The starting design is a 66-residue helical minibinder, modelled with its first and third helices against a largely helical face of Tai4, a type VI secretion system amidase immunity protein from Betaproteobacteria.

Target sequence: MKELKQMAAACALGLLGMGAVAQNNAPLASKADADDIAFEESIRNFGYISGTAYQCLERDKRLAHEREVLAAYDGLVRMFGSDRAFYYAAAFGAGSTDGIDRSKCASFLERHRAAMDAGKRGR

Starting design: NPGYEFLKFLVSFHEGLGLELPPEVEELYKKVEKNKDKPFSKETIEQIKKAVIILVKIALEELKKN

Predicted complex (target, then binder):
Amino acid sequence: MKELKQMAAACALGLLGMGAVAQNNAPLASKADADDIAFEESIRNFGYISGTAYQCLERDKRLAHEREVLAAYDGLVRMFGSDRAFYYAAAFGAGSTDGIDRSKCASFLERHRAAMDAGKRGR
Amino acid sequence: NPGYEFLKFLVSFHEGLGLELPPEVEELYKKVEKNKDKPFSKETIEQIKKAVIILVKIALEELKKN
């Protein structure tokens, strides 16, 4: 049980954590149910890792990160509606405040920062 | 266009992890970039949604390998 928290990563929200999946007998976009679930999970997972990155970042780099997060949030609102954007923002908040293994910050940030810096090459 | 900015961020994030874009995502990104100055069609939005699913899944799997 205890190690399952780490598997769920997002507050024990994995597929099982939102046992709410079972309650979703009601949503009848059944042919698109898997796609909708995967999309919501993708949004939450991405928000969470952005929050984890925020937590790991040094103070002087947090402002730039916040700006990118706000731009992503705005994009989600305009493309998918505020409901989907809320999932992103809520997961960011969780990632920024959850207890994390800070000994992994250096490794995580190097990879996450390389990903963030790649945008410079696309300019 | 905020939709373009979101997809651009994800594409750059994916490439920053050293991962190649799936061909269909790469093709979609070219279309989105070309049309970034006008509203996206419903069909394009659905394509972006599917690309987000693919990119995020691959990126998260890569980050978990630590």

On binder helix 1, Phe9, Leu10 and Phe13 gather around the target's Phe46, with Phe6 alongside. Helix 3 runs from the target's Met79 and Phe80, past Phe39, to Asn45 and Ile49. Binder Lys49 and Glu62 form salt bridges with target Asp36 and Arg111, respectively. All structures and outcomes here are computed, and none is confirmed by experiment. Each candidate mutates the working design, the best binder so far, and is compared with it.

The first candidate carries Leu60Gln, and its predicted affinity is about level with the starting design's. The helix 3 leucine packs against the target's Asn45 and Ile49, while glutamine gives up Ile49 and hydrogen bonds to Asn45. The trade appears even, and the mutation is set aside.

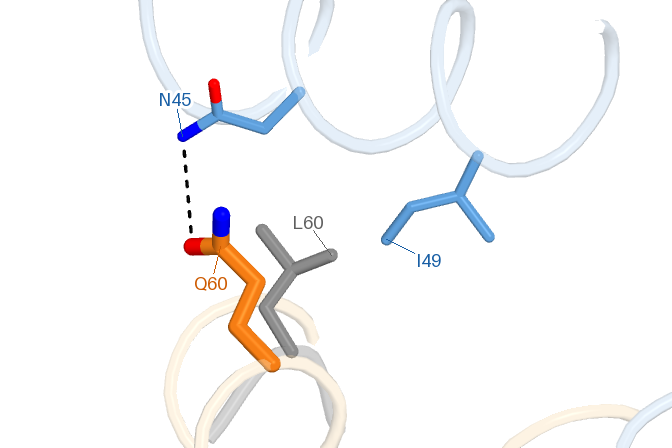
Leu60Gln beside target Asn45 and Ile49, with the old side chain gray, the new one orange and target residues blue. Each close-up shows one of several predicted models, with close polar atoms joined by dashes; the text goes by what most predictions agree on, which may be fewer bonds.

In silico, Pro2Asn should raise affinity greatly. Proline in the N-terminal loop rests on the target's Gly75 and Arg78, whereas asparagine only grazes Met79. Nearby, binder Asn1, Glu5 and Phe6 gain contacts with target Arg78, Ala71 and Tyr88, respectively, though distant Leu63 leaves target Phe108. Removing the rigid proline may let helix 1 settle better. This becomes the working design.

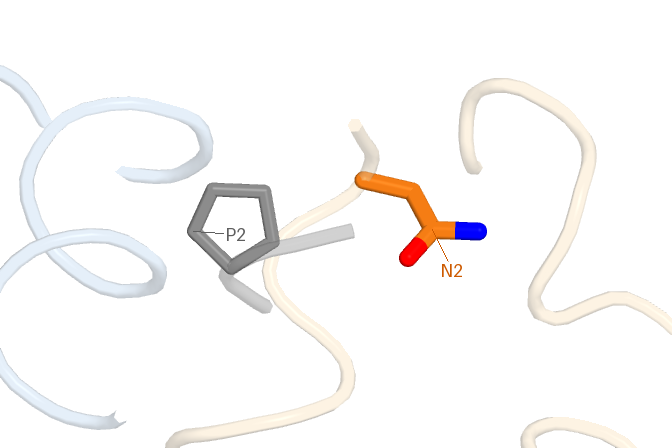
Pro2Asn, with the old binder laid onto the new pose and no target residue near enough to draw.

Given Ile45Lys, the model expects essentially unaltered binding. Isoleucine on helix 3 touches the target's Phe80; lysine also reaches Met79 and hydrogen bonds to its backbone. Binder Asn1 loses its packing on target Arg78, which may offset the gain. The working design stays.

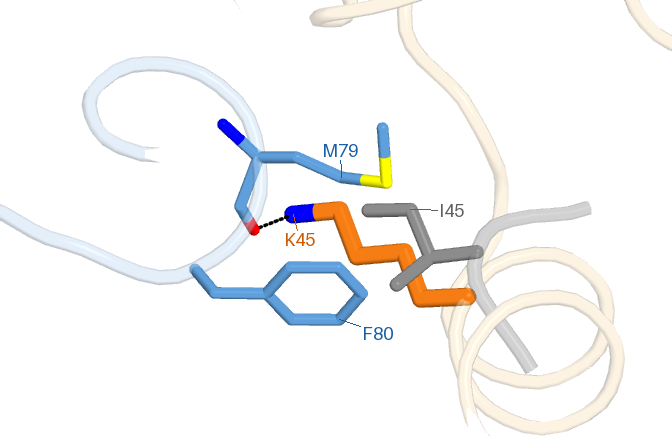
Ile45Lys with target Met79 and Phe80.

If Tyr29Trp is built in, the target should find the binder much the same partner. Neither ring at this helix 2 position makes steady contact with the target, so the tyrosine stays.

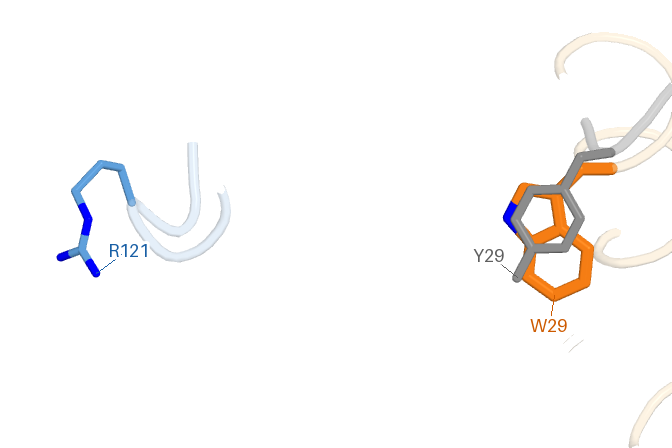
Tyr29Trp with target Arg121.

Together, Asn1Ser, Val25Ile and Leu60Gln are predicted to strengthen the interaction. Serine drops Asn1's hydrogen bond and packing with the target's Arg78, position 25 on helix 2 stays off the interface, and Gln60 touches target Asn45 and Ile49 as leucine does. The contacts do not explain the gain, and no one mutation can be credited. All three enter the working design.

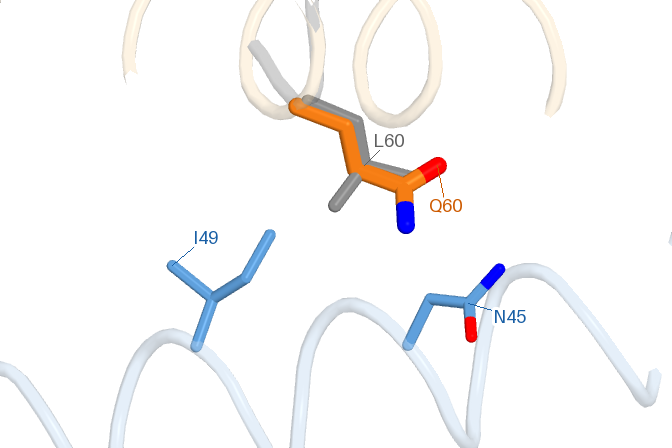
Leu60Gln, one of this candidate's three mutations, with target Asn45 and Ile49.

With Glu5Gln, Phe13Gly and Asn66Pro, predicted affinity falls far below the working design's, and the binder has no reliable placement. Before the change, Glu5 touches the target's Ala71, terminal Asn66 makes only glancing contacts, and Phe13 lies against target Phe46, Ile49, Ala53 and Phe108. Stripping that ring, and putting flexible glycine in a helix, is the likeliest cause, though it is not isolated. None is kept.

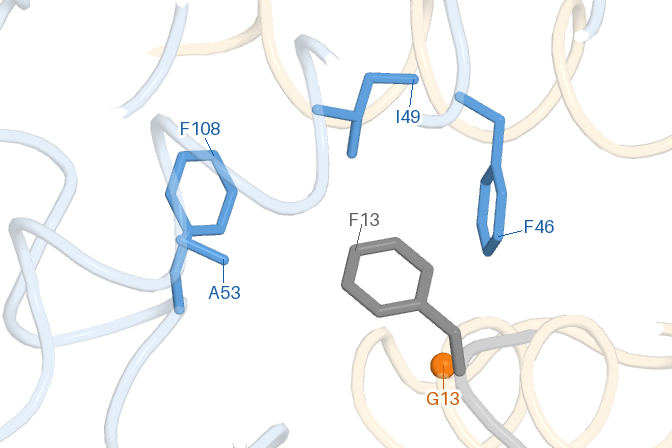
Phe13Gly with target Phe46, Ile49, Ala53 and Phe108.

By calculation, Glu5Met should leave affinity about where it is. Both side chains lean from helix 1 onto the target's Ala71, and a greasier one seems to add nothing. Glu5 remains.

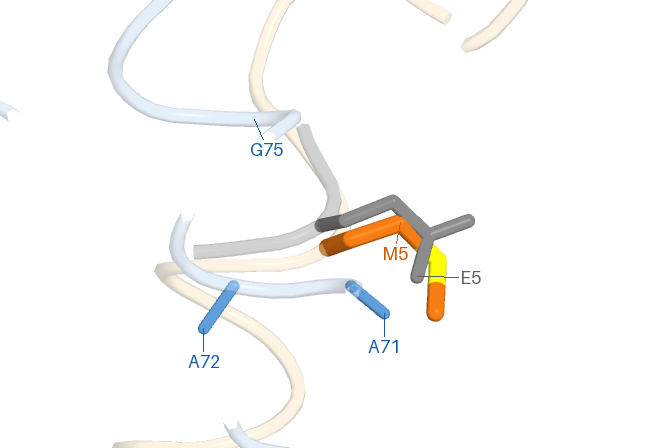
Glu5Met with target Ala71, Ala72 and Gly75.

For Phe9Tyr, the model expects diminished binding. Phenylalanine sits among the target's Phe46, Ser50, His65, Glu68, Val69 and Ala72. Tyrosine hydrogen bonds to His65 but loses Ser50, and binder Leu17 comes off target Phe108. The pocket may be too snug for a hydroxyl, or the new bond may not repay the cost of burying it. Phe9 stays.

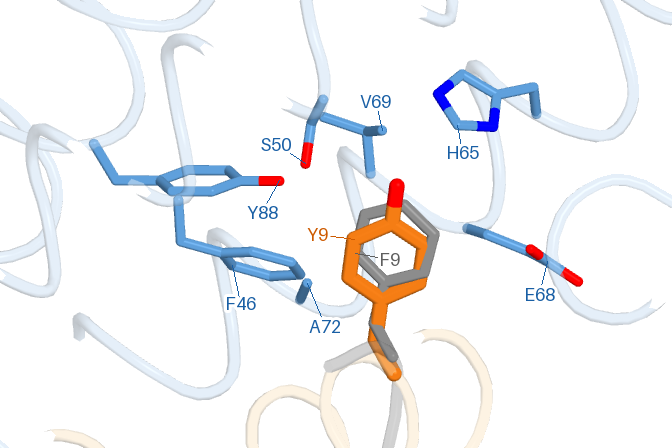
Phe9Tyr among target Phe46, Ser50, His65, Glu68, Val69, Ala72 and Tyr88.

A binder with Ile45Ser is predicted to be a far looser partner. Isoleucine packs on the target's Phe80, but serine hardly reaches it or Met79, and several helix 1 contacts also go. Since lysine is tolerated here, the trouble is probably lost length more than polarity. The candidate is dropped.

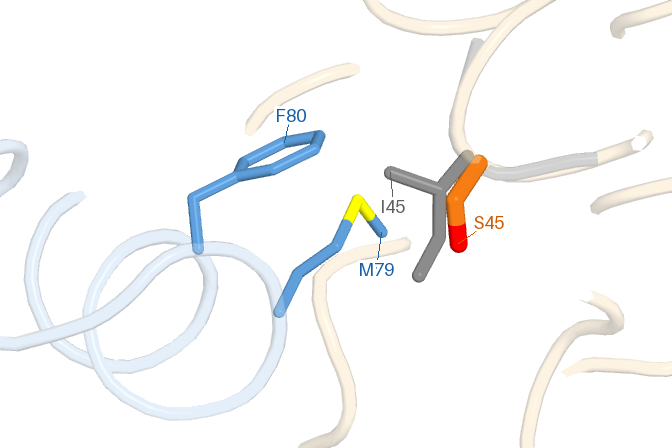
Ile45Ser with target Met79 and Phe80.

The combination of Glu5Asp, Phe6Gly and Glu62Lys is computed to weaken the interaction severely, leaving no trustworthy pose. It removes the Phe6 ring from the target's Phe46, Ala72, Leu76 and Tyr88, shortens the side chain touching target Ala71, and puts a positive charge where Glu62 pairs with target Arg111. Lost packing and charge repulsion are both plausible causes. The working design is unchanged.

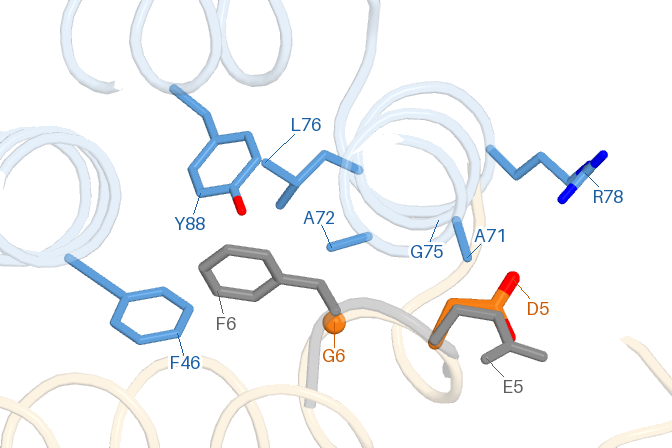
Phe6Gly and Glu5Asp laid onto the earlier pose, near target Phe46, Ala71, Ala72, Leu76 and Tyr88.

Ile45Lys returns on the current working design, and its predicted affinity is improved. Lysine trades isoleucine's contact with the target's Phe80 for packing on Met79 and a hydrogen bond to its backbone, while binder Ile48 takes up Phe80. A long chain with a polar tip seems to suit this helix end. The earlier tie suggests that the benefit depends on the surrounding sequence. Lys45 is carried forward.

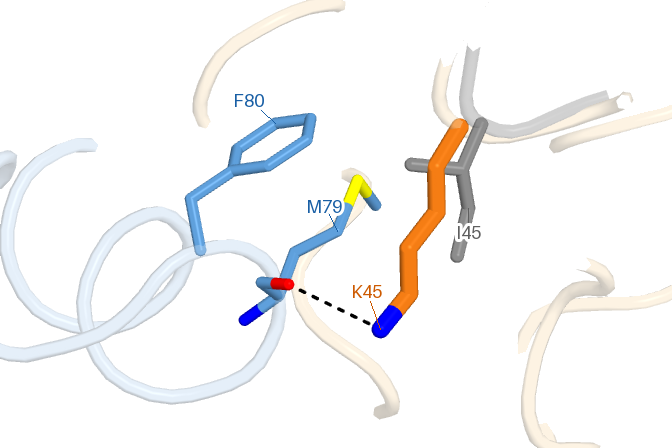
Ile45Lys in the updated binder, with target Met79 and Phe80.

In silico, Ser1Tyr should lower affinity sharply. In the working design, Ser1 now hydrogen bonds through its backbone to the target's Arg78. Tyrosine keeps that bond and adds packing on Asp74 and Arg78, so the contacts do not account for the loss. Ser1 is retained.

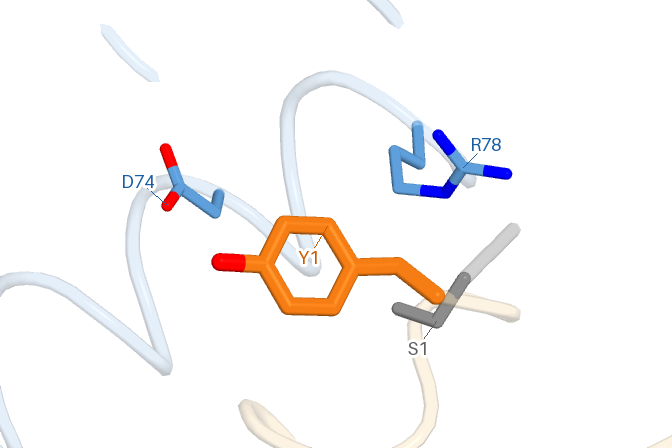
Ser1Tyr with target Asp74 and Arg78.

Given Phe40Ala, Lys49Leu and Gln60Tyr, the model expects much weaker binding. Alanine in the binder's loop all but loses phenylalanine's contact with the target's Met79. Leu49 still packs on target Phe39 and Phe80, but forfeits the Asp36 salt bridge and sets a hydrocarbon against acidic Asp35. Tyr60 adds contact with target Ile49. The first two changes look costly, although their effects cannot be separated. All are discarded.

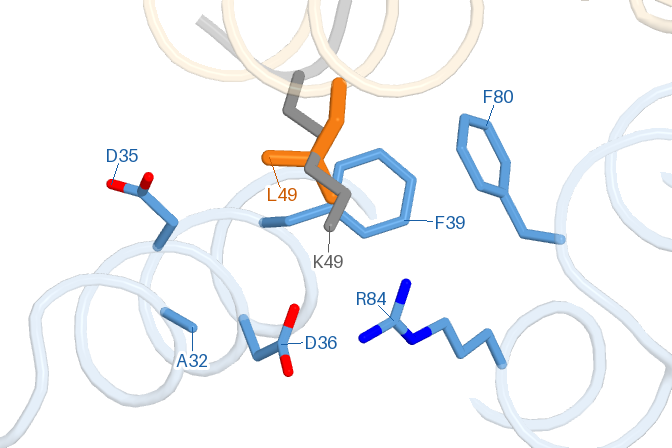
Lys49Leu with target Asp35, Asp36, Phe39 and Phe80.

With Leu10Val in place, the target should find the binder a tighter partner. Both residues pack on the target's Phe46, but with valine, binder Phe6 also reaches target Ile43. The smaller side chain may let helix 1 seat more closely. The gain comes even though binder Lys45 loses its hydrogen bond to target Met79. Val10 joins the working design.

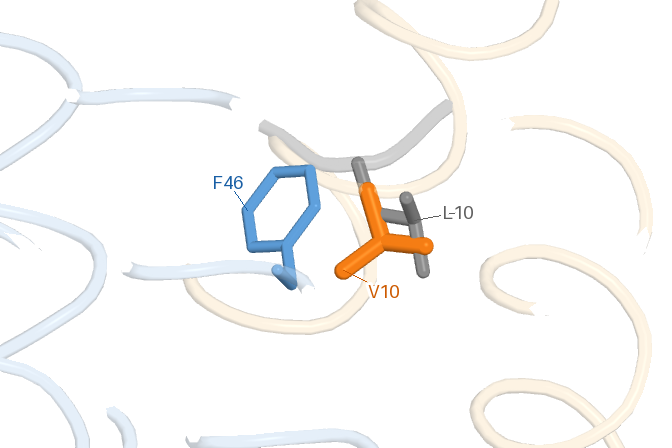
Leu10Val against target Phe46.

Val56Arg is predicted to weaken the interaction greatly. Arginine touches the same target residues as the helix 3 valine, Ser42, Asn45 and Phe46, but the binder shifts. Its Phe6 and Phe9 lose target Phe46, and Phe9 also loses His65. A long, charged side chain probably cannot fit here without prying helix 1 away. Val56 stays.

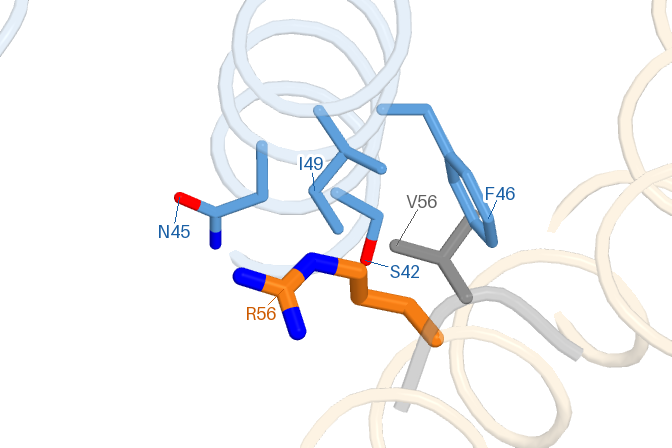
Val56Arg with target Ser42, Asn45, Phe46 and Ile49.

Under Glu5Gly, predicted affinity is roughly retained. Glycine only brushes the target's Ala71, Ala72 and Gly75, so glutamate's packing on Ala71 appears dispensable. The mutation is not adopted.

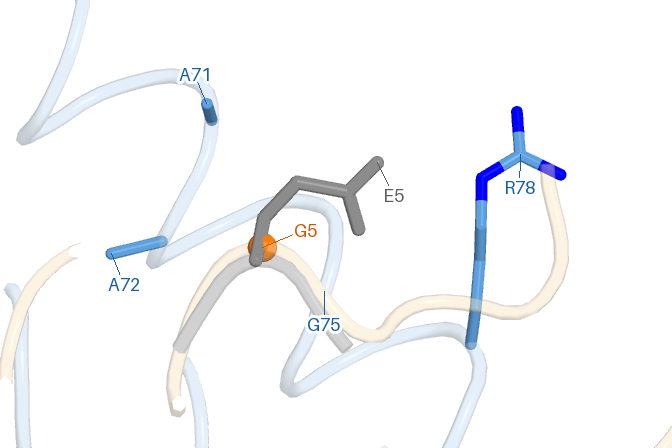
Glu5Gly with target Ala71, Ala72, Gly75 and Arg78.

Computationally, Glu5Arg should make little difference to affinity. Arginine keeps the contact with the target's Ala71 and adds a salt bridge to Glu68. Ion pairs at an interface's edge compete with water, which may be why this one earns nothing. The working design keeps Glu5.

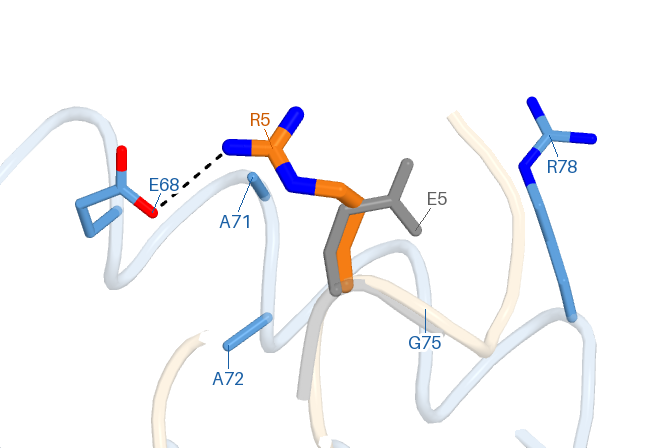
Glu5Arg with target Glu68, Ala71 and Arg78.

With Leu63Tyr, the model expects reduced binding. Leucine, near the end of helix 3, packs on the target's Ile49. Tyrosine adds packing on Thr52 and Phe108 and hydrogen bonds to Thr52 and the Ala53 backbone, yet at the helix's other end binder Lys45 slips off target Phe80. The ring may nudge the helix, but the contacts give no clear explanation. Leu63 remains.

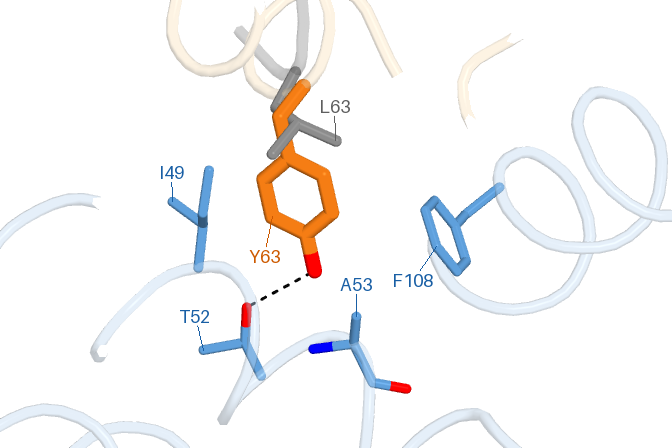
Leu63Tyr with target Ile49, Thr52, Ala53 and Phe108.

A binder carrying Val56Arg, Gln60Glu and Glu62Phe is predicted to be a much looser partner. Arg56 gains a salt bridge to the target's Glu41, but position 60 loses its hydrogen bond to target Asn45 and position 62 its salt bridge to target Arg111. The binder shifts and sheds the same helix 1 contacts as with Val56Arg alone, so that mutation may be enough to explain the result. None is carried forward.

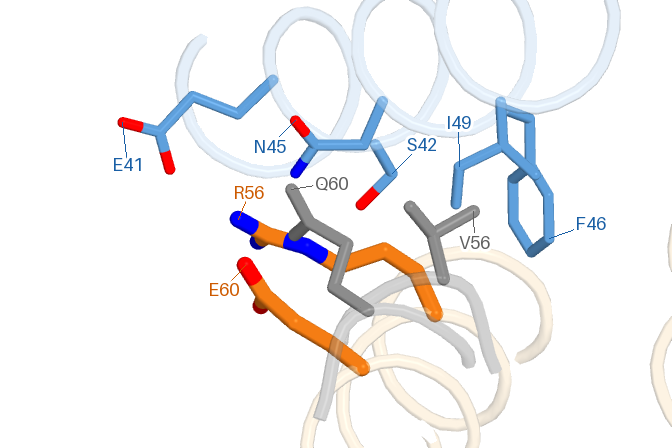
Val56Arg and Gln60Glu with target Glu41, Ser42, Asn45, Phe46 and Ile49.

The best design overall carries Asn1Ser, Pro2Asn, Leu10Val, Val25Ile, Ile45Lys and Leu60Gln. It has a confidently modelled interface and is predicted to bind far better than the starting design.

Final design: SNGYEFLKFVVSFHEGLGLELPPEIEELYKKVEKNKDKPFSKETKEQIKKAVIILVKIAQEELKKN

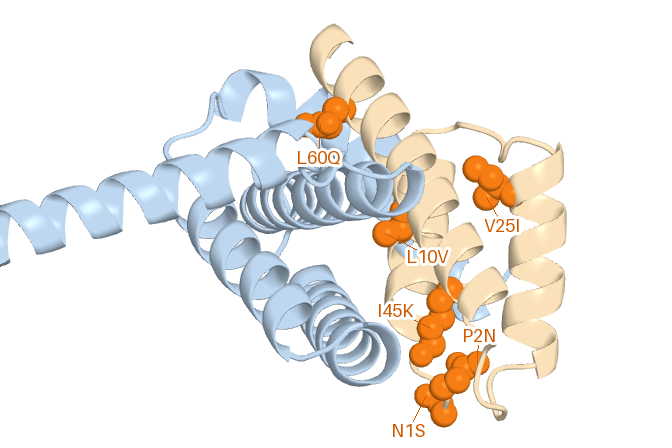
The final complex, with the target pale blue, the binder pale orange and side chains that differ from the start as orange spheres.

The predictions favor a close hydrophobic fit around the target's Phe46: phenylalanines at binder positions 6, 9 and 13, and compact valines at 10 and 56. The evidence for 9, 10 and 56 comes from single mutations, while that for 6 and 13 comes from contacts and combined changes. The target's Met79 and Phe80 suit a long side chain at binder position 45, with lysine doing best, supported by binder Phe40 and Ile48. Binder Val52 and Ile53 cover target Phe39. The favored designs also keep binder Lys49 opposite target Asp36 and binder Glu62 opposite target Arg111, though neither pair is tested alone.

At the edges, the predictions prefer asparagine to proline at binder position 2, accept leucine or glutamine at 60, and allow wide variety at 5. They argue against serine at 45, arginine at 56, tyrosine at 1, 9 or 63, and combinations that strip the central rings to glycine. On this target, an extra hydrogen bond or salt bridge often brings no predicted gain, and keeping both helices well seated appears to matter more.